The target is a TM0996/MTH895 family glutaredoxin-like protein from Spirochaetales.

Target sequence: MENLTIKVYGSGCKGCQTLHQNVIDALAEMNVAADVQYITDMQKIMESGVMGLPALAVNDKIVSAGKVLSVTDIKKFLE

Starting nanobody, numbered sequentially rather than by an antibody scheme: QVQLVESGGGLVQAGGSLRLSCAASGLPGSPGISGWFRQAPGKEREFVAAINLDGDTEYADSVKGRFTISRDNSKNTQYLQMNSLKPEDTAVYYCAADDIIDEDLETYEFYWGQGTQVTVSS

The predicted pose of the binder on its target:
Amino acid sequence: MENLTIKVYGSGCKGCQTLHQNVIDALAEMNVAADVQYITDMQKIMESGVMGLPALAVNDKIVSAGKVLSVTDIKKFLE
Amino acid sequence: QVQLVESGGGLVQAGGSLRLSCAASGLPGSPGISGWFRQAPGKEREFVAAINLDGDTEYADSVKGRFTISRDNSKNTQYLQMNSLKPEDTAVYYCAADDIIDEDLETYEFYWGQGTQVTVSS
């Protein structure tokens, strides 16, 4: 049993929504269950320490910021 | 190339007011989120306030009702009006703002300044 938490930080923009969907698609392709959170609260975004939006964190480690990662890229971070 | 410069800090007596300014230069687009952090000696950096392009604001509980964030997009400047200041507000105040990287995807990069000292005496 693995506890996998994925946080997508974003302002609700197109790129942010795309990254969120790509995370969902990557998990589905890998048949992996995870707690996926889409975080748009400005205080939470600024407190997280992300250096750009959209951002991706895996188990509270920021792995990408200011980029819209592809499904393939996301899978690499989840392997 | 992107620079955020804070001003307006200083020494003030408890109960007093200060207005901080954060002027941005080198930003090619409009920021989506702007805000302020503060850090007192020996403490973690603390969120103070944020504002977005739509004018929505968020404040830390410790400053609600006393501080007001605003921005002037025509000048790429944001402001923090600090009223009813308390000694616990003493800190270095940092502004932060994002800048657009890709207009089609709406991706952003954050920057912050070097800080301005606010000291509130009892």

All structures and binding outcomes described here are computational predictions, and none has been measured.

The mutant A96G scores about level with the starting design, which serves as the reference. Ala96, at the base of the binder's CDR3, only grazes the target's Met46, and glycine makes no lasting contact. Elsewhere, binder Phe110 gains contact with target Val50, and binder Trp112 with Met46. These adjustments bring no net advantage, and alanine is retained.

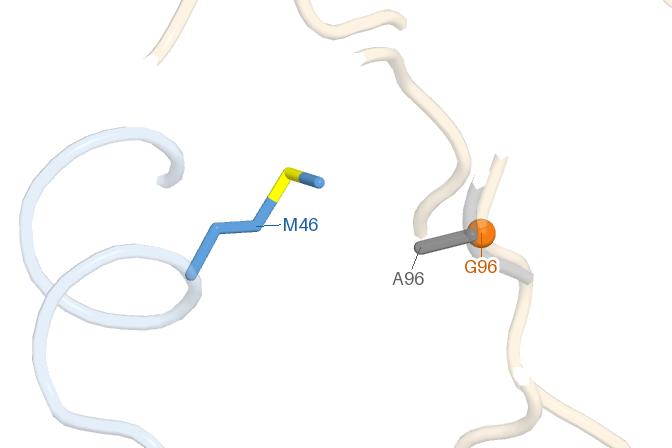
A96G beside target Met46, with the old side chain in gray, the new one in orange and the target in blue. In every panel, a dashed line is a polar contact in that particular model; only those that persist from model to model count as bonds in the text.

T107G scores below the reference. Thr107 in CDR3 rests against the target's Pro54 and Gly66, whereas the glycine mutant cannot be placed reliably on the target. Glycine both removes a branched side chain and frees the backbone, so the cost may lie in lost packing, a looser loop or both. Threonine stays.

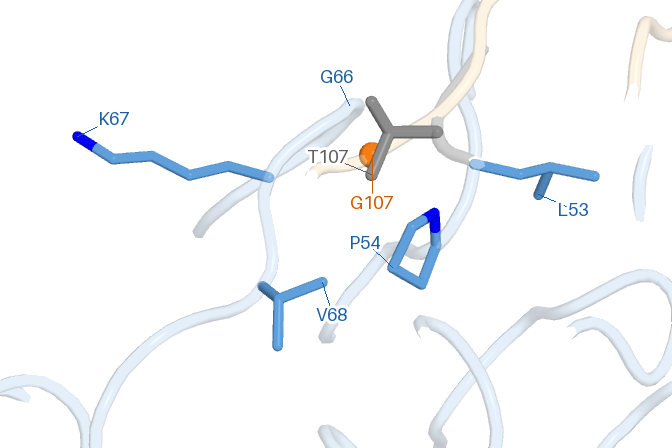
T107G with target Leu53, Pro54, Gly66, Lys67 and Val68.

With I51L, the binder scores much as before. Ile51 in CDR2 has only marginal contact with the target's Met42, and the same is true of leucine. Moving the branch point of a side chain so little engaged with the target appears to matter little, and the reference is unchanged.

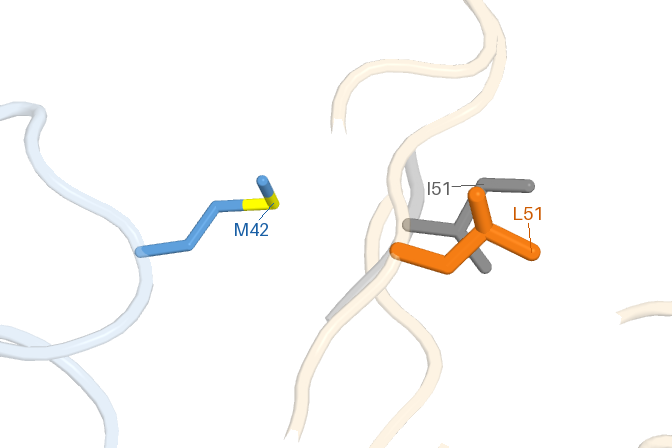
I51L near target Met42.

G32L scores above the reference. Gly32 in CDR1 has no persistent contact with the target, but leucine reaches Cys13 in a target loop. An aliphatic side chain suits the weakly polar sulfur of cysteine, and replacing glycine also restricts the conformations open to CDR1. Either effect could account for the gain. This mutant becomes the reference.

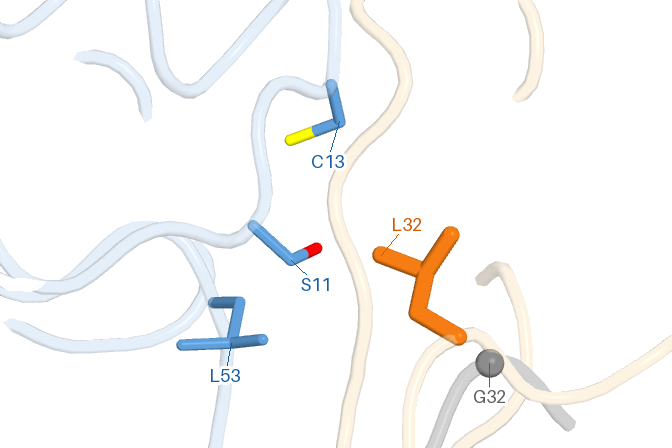
G32L with target Ser11, Cys13 and Leu53.

The triple mutant A50I+A96L+E106S scores below the new reference. In the binder, Ile50 meets target Met42 as alanine does, and Leu96 makes fuller contact with target Met46. Ser106 lies against target Cys13 but gives up the packing and backbone hydrogen bond that Glu106 makes with target Lys14.

Other contacts shift too. Binder Ile101 and Phe110 gain target Gly66 and Met46, respectively, while binder Ile33, Phe47 and Asn52 lose target Ile45, Met46 and Met42. The larger side chains may displace their neighbors from the target helix, but their effect cannot be separated from that of the lost hydrogen bond. None of the mutations is kept.

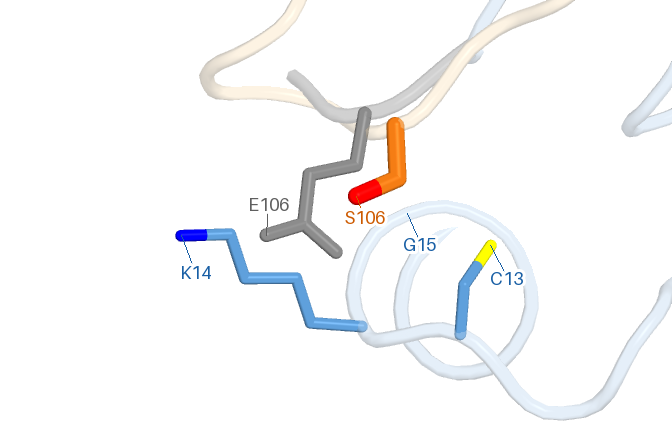
E106S with target Cys13, Lys14 and Gly15.

D104G scores on a par with the reference. Although an aspartate could in principle pair with the target's Lys14, Asp104 in CDR3 merely brushes it, as does glycine. The carboxylate seems to contribute little to recognition, and its removal is not carried forward.

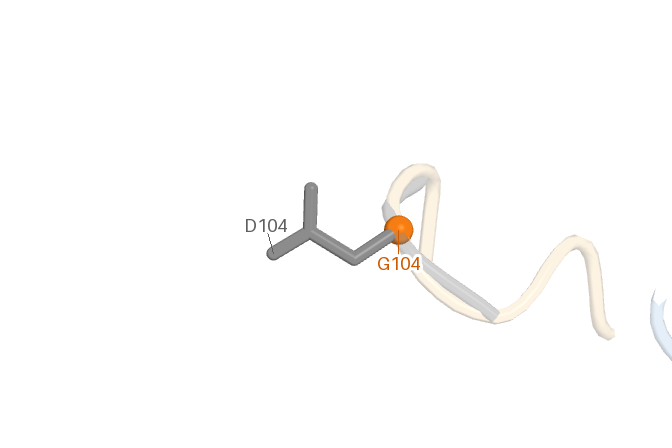
D104G, with no target residue near enough to be drawn.

E106D+Y108A+F110H scores far below the reference and is discarded. The mutant yields no dependable arrangement of the complex, so only the original CDR3 contacts can be read. Glu106 hydrogen-bonds to the backbone of target Lys14. Tyr108 lies against target Cys13 and pairs its backbone with that of target Leu53. Phe110 nestles among the target's Ile45, Met51, Gly52 and Leu53, with a main-chain hydrogen bond to Met51.

Aspartate shortens the reach of the carboxylate, alanine removes a ring, and histidine brings polarity to a nonpolar patch. Each is a plausible liability. Even backbone hydrogen bonds can be vulnerable to such mutations, because side-chain packing helps to hold the chains in register.

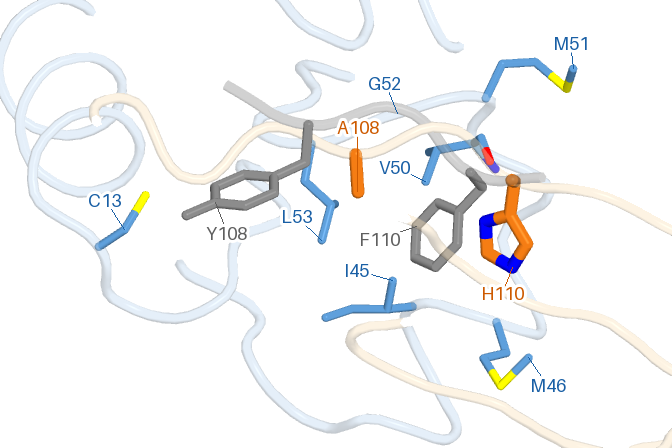
Y108A+F110H with target Cys13, Ile45, Met46, Val50, Met51, Gly52 and Leu53.

The combination N52K+T57S+E106S scores below the reference. In CDR2, Lys52 preserves the contact with target Met42, and Ser57 remains at its fringe, like threonine. Binder Ile33 gains target Ser11. Ser106 touches the target's Cys13 and Lys14, but again lacks the hydrogen bond to the Lys14 backbone. That recurring loss is a reasonable suspect, although the other mutations may share the blame. The reference stands.

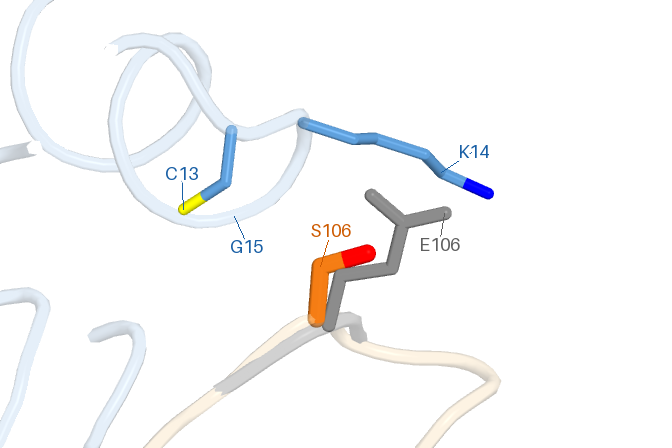
E106S beside target Cys13, Lys14 and Gly15.

N52V+L105I+F110W scores far below the reference. Before mutation, binder Asn52 contacts target Met42, binder Leu105 shares a backbone hydrogen bond with target Gly15, and binder Phe110 occupies its nonpolar patch. Afterward, the binding mode is too uncertain to interpret. Tryptophan may be too large for the phenylalanine site, but two new beta-branched residues arrive with it, so the cause is unresolved. All three mutations are dropped.

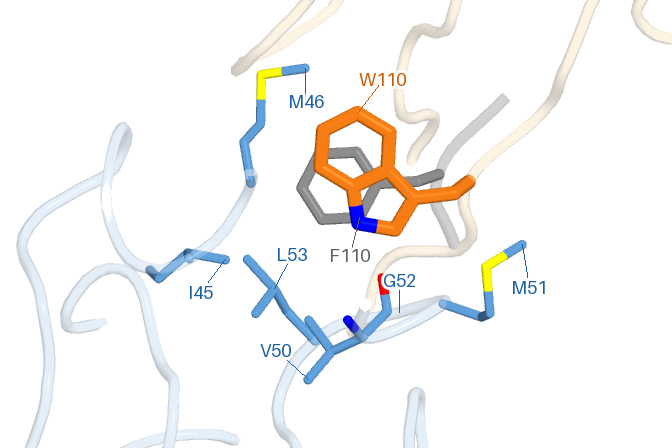
F110W with target Ile45, Met46, Val50, Met51, Gly52 and Leu53.

On its own, N52D scores about the same as the reference. Aspartate has nearly the shape of asparagine and sits against the target's Met42 just as asparagine does. This contact apparently tolerates a negative charge without profiting from it, and the binder keeps Asn52.

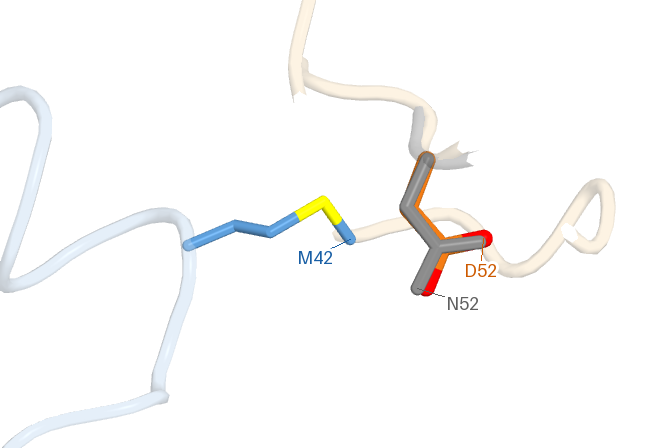
N52D beside target Met42.

With G29S+L105V+E109R, the binder scores above the reference. Val105 preserves the main-chain hydrogen bond to target Gly15 and adds a nonpolar contact with target Val68, showing that a shorter side chain can gain a partner. Neither glycine nor serine at binder position 29 holds a contact, and Arg109, like glutamate, only skims the target's Met51 and Gly52.

The valine contact is the most visible explanation, but the charge reversal or an altered CDR1 conformation could also contribute. The three mutations pass together into the new reference.

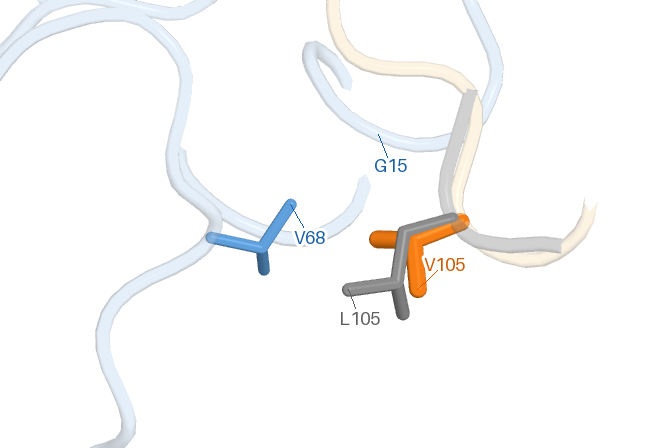
L105V with target Gly15 and Val68.

A50W scores far below this reference. Ala50 in CDR2 contacts the target's Met42, and tryptophan extends to Met46 as well. Binder Ile101 and Glu106 also gain target Gly66 and Cys13, respectively. In exchange, binder Asn52 and Glu58 lose their packing against Met42, and binder Ile33 parts from target Ile45. The indole probably acts as a wedge, making contacts of its own while holding its neighbors away from the helix. Alanine is retained.

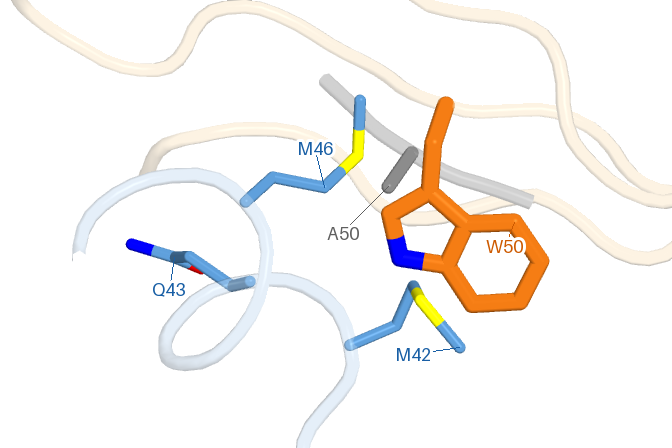
A50W with target Met42, Gln43 and Met46.

The mutant D56P scores below the reference and is set aside. Both aspartate and proline at this CDR2 position make only glancing contact with target Met42, so direct interactions do not explain the result. Binder Ile33 does lose target Ile45, which suggests that proline's constrained backbone may disturb the fit of the adjacent CDR1.

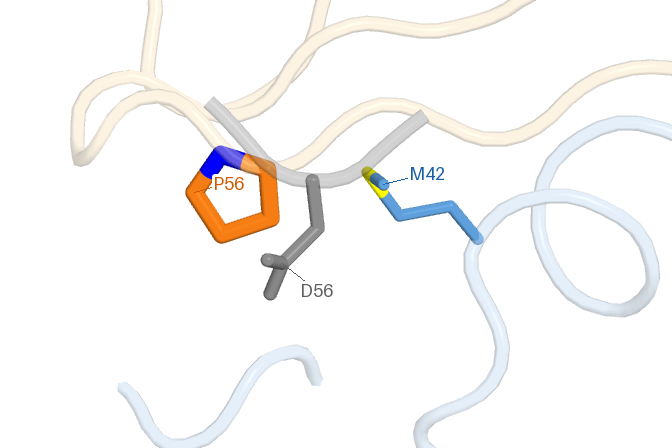
D56P near target Met42.

R109N scores below the reference. Binder Arg109 lightly touches the target's Met51 and Gly52, and asparagine does the same while also grazing target Gly66. These contacts offer no clear cause. Longer-range electrostatics or the conformational preferences of CDR3 may favor arginine, which remains in place.

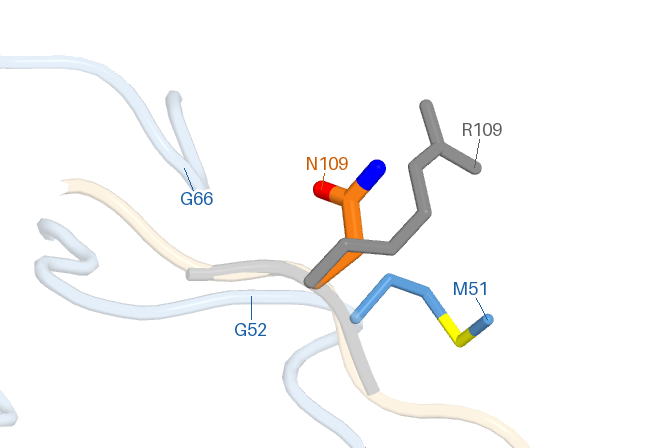
R109N with target Met51, Gly52 and Gly66.

G35S scores above the reference. Gly35 in CDR1 scarcely reaches the target's Met46, whereas serine fits against it. Binder Phe110 also gains contact with Met46, and the framework residue Trp112 turns to it from target Met51. A small addition seems to complete the enclosure of this flexible, nonpolar side chain without crowding it. The mutant is adopted as the reference.

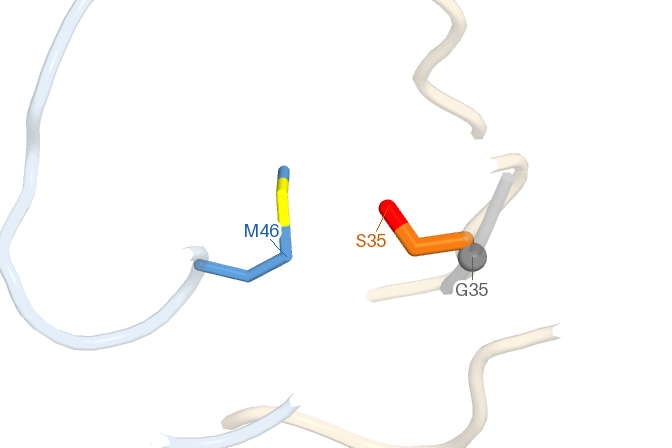
G35S beside target Met46.

I33W+E58I+Y108K scores far below the reference, with no trustworthy model of the complex. In the reference, binder Ile33 spans the target's Met42, Ile45 and Met46. Binder Glu58 accepts hydrogen bonds from the backbone of target Met42 and Gln43, despite the like charge of target Asp41 nearby, and binder Tyr108 engages target Cys13 and Leu53.

Isoleucine at 58 would remove the repulsion, but also the hydrogen bonds. Tryptophan may crowd the helix, and lysine replaces a broad ring with a flexible, charged chain. Their separate costs are unknown, and none is kept.

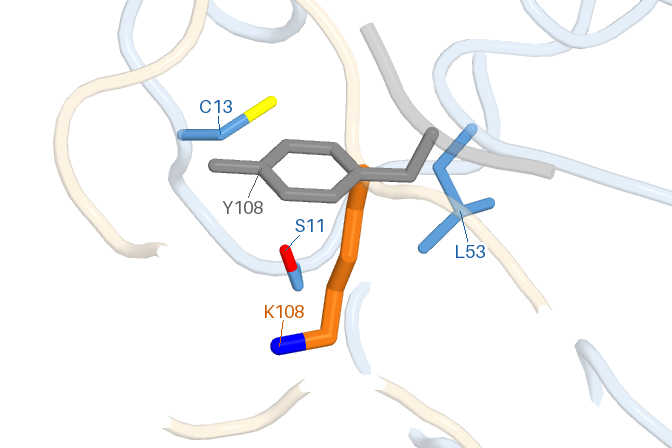
Y108K with target Ser11, Cys13 and Leu53.

With E106L alone, the binder scores below the reference. Leucine maintains contact with the target's Lys14 but cannot accept a hydrogen bond from its backbone. This single mutation supports the inference from both Ser106 mutants that packing does not make up for the polar interaction. Glu106 stays.

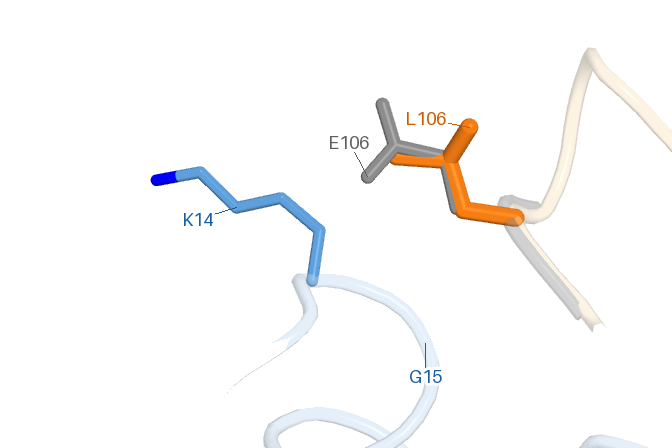
E106L with target Lys14 and Gly15.

The reversion L32G scores far below the reference. In this background, binder Leu32 makes only faint contact with the target's Ser11, Cys13 and Leu53. Glycine has no stable contact, and the neighboring Ile33 loses target Ile45. So large a penalty for so little direct contact suggests that leucine also helps to shape CDR1, and it is retained.

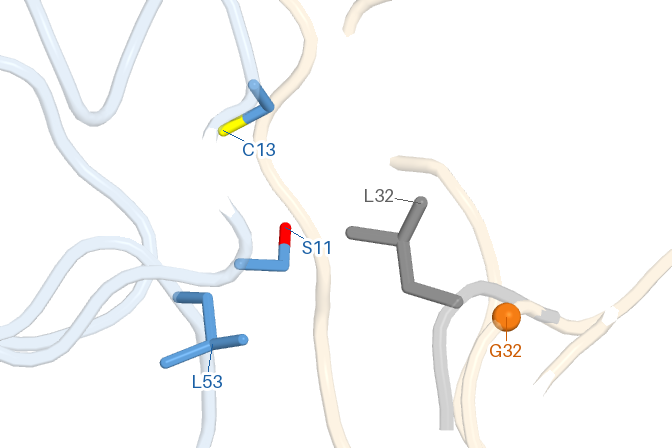
L32G with target Ser11, Cys13 and Leu53.

The best design is therefore G29S+G32L+G35S+L105V+E109R. It scores far above the starting nanobody, and its interface is predicted with moderate confidence.

Final sequence: QVQLVESGGGLVQAGGSLRLSCAASGLPSSPLISSWFRQAPGKEREFVAAINLDGDTEYADSVKGRFTISRDNSKNTQYLQMNSLKPEDTAVYYCAADDIIDEDVETYRFYWGQGTQVTVSS

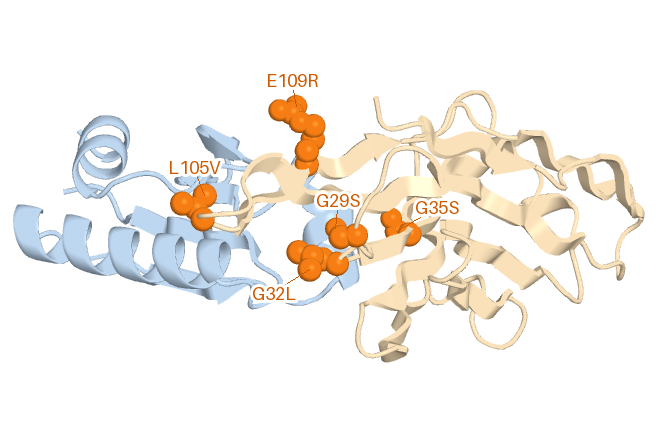
The whole final complex, with the target in pale blue, the binder in pale orange and the side chains that differ from the start as orange spheres.

The predictions favor a binder that fits closely around the target's helical Met42 and Met46. On the binder, Ile33 and the framework aromatics Phe37, Phe47 and Trp112 supply nonpolar surface, with small residues between them: serine at 35 and alanine at 50. Glu58 hydrogen-bonds to the start of the helix, and position 52 accepts asparagine or aspartate. Leucine is strongly preferred to glycine at 32.

Along the target's loops, the favored CDR3 pairs the backbones of residues 105, 108 and 110 with target Gly15, Leu53 and Met51, respectively. It keeps glutamate at 106 for the target's Lys14 backbone, threonine at 107 against target Pro54 and Gly66, and arginine rather than asparagine at 109. Binder Val105, Tyr108 and Phe110 provide aliphatic and aromatic packing, although the evidence for each comes from combined mutations.

The predictions disfavor bulk at binder position 50, proline at 56, glycine at 32 or 107, loss of the hydrogen bond at 106, and the tested combinations that replace Tyr108 or Phe110. Added contacts appear most useful when they leave the surrounding fit intact, particularly that of binder Ile33 against target Ile45.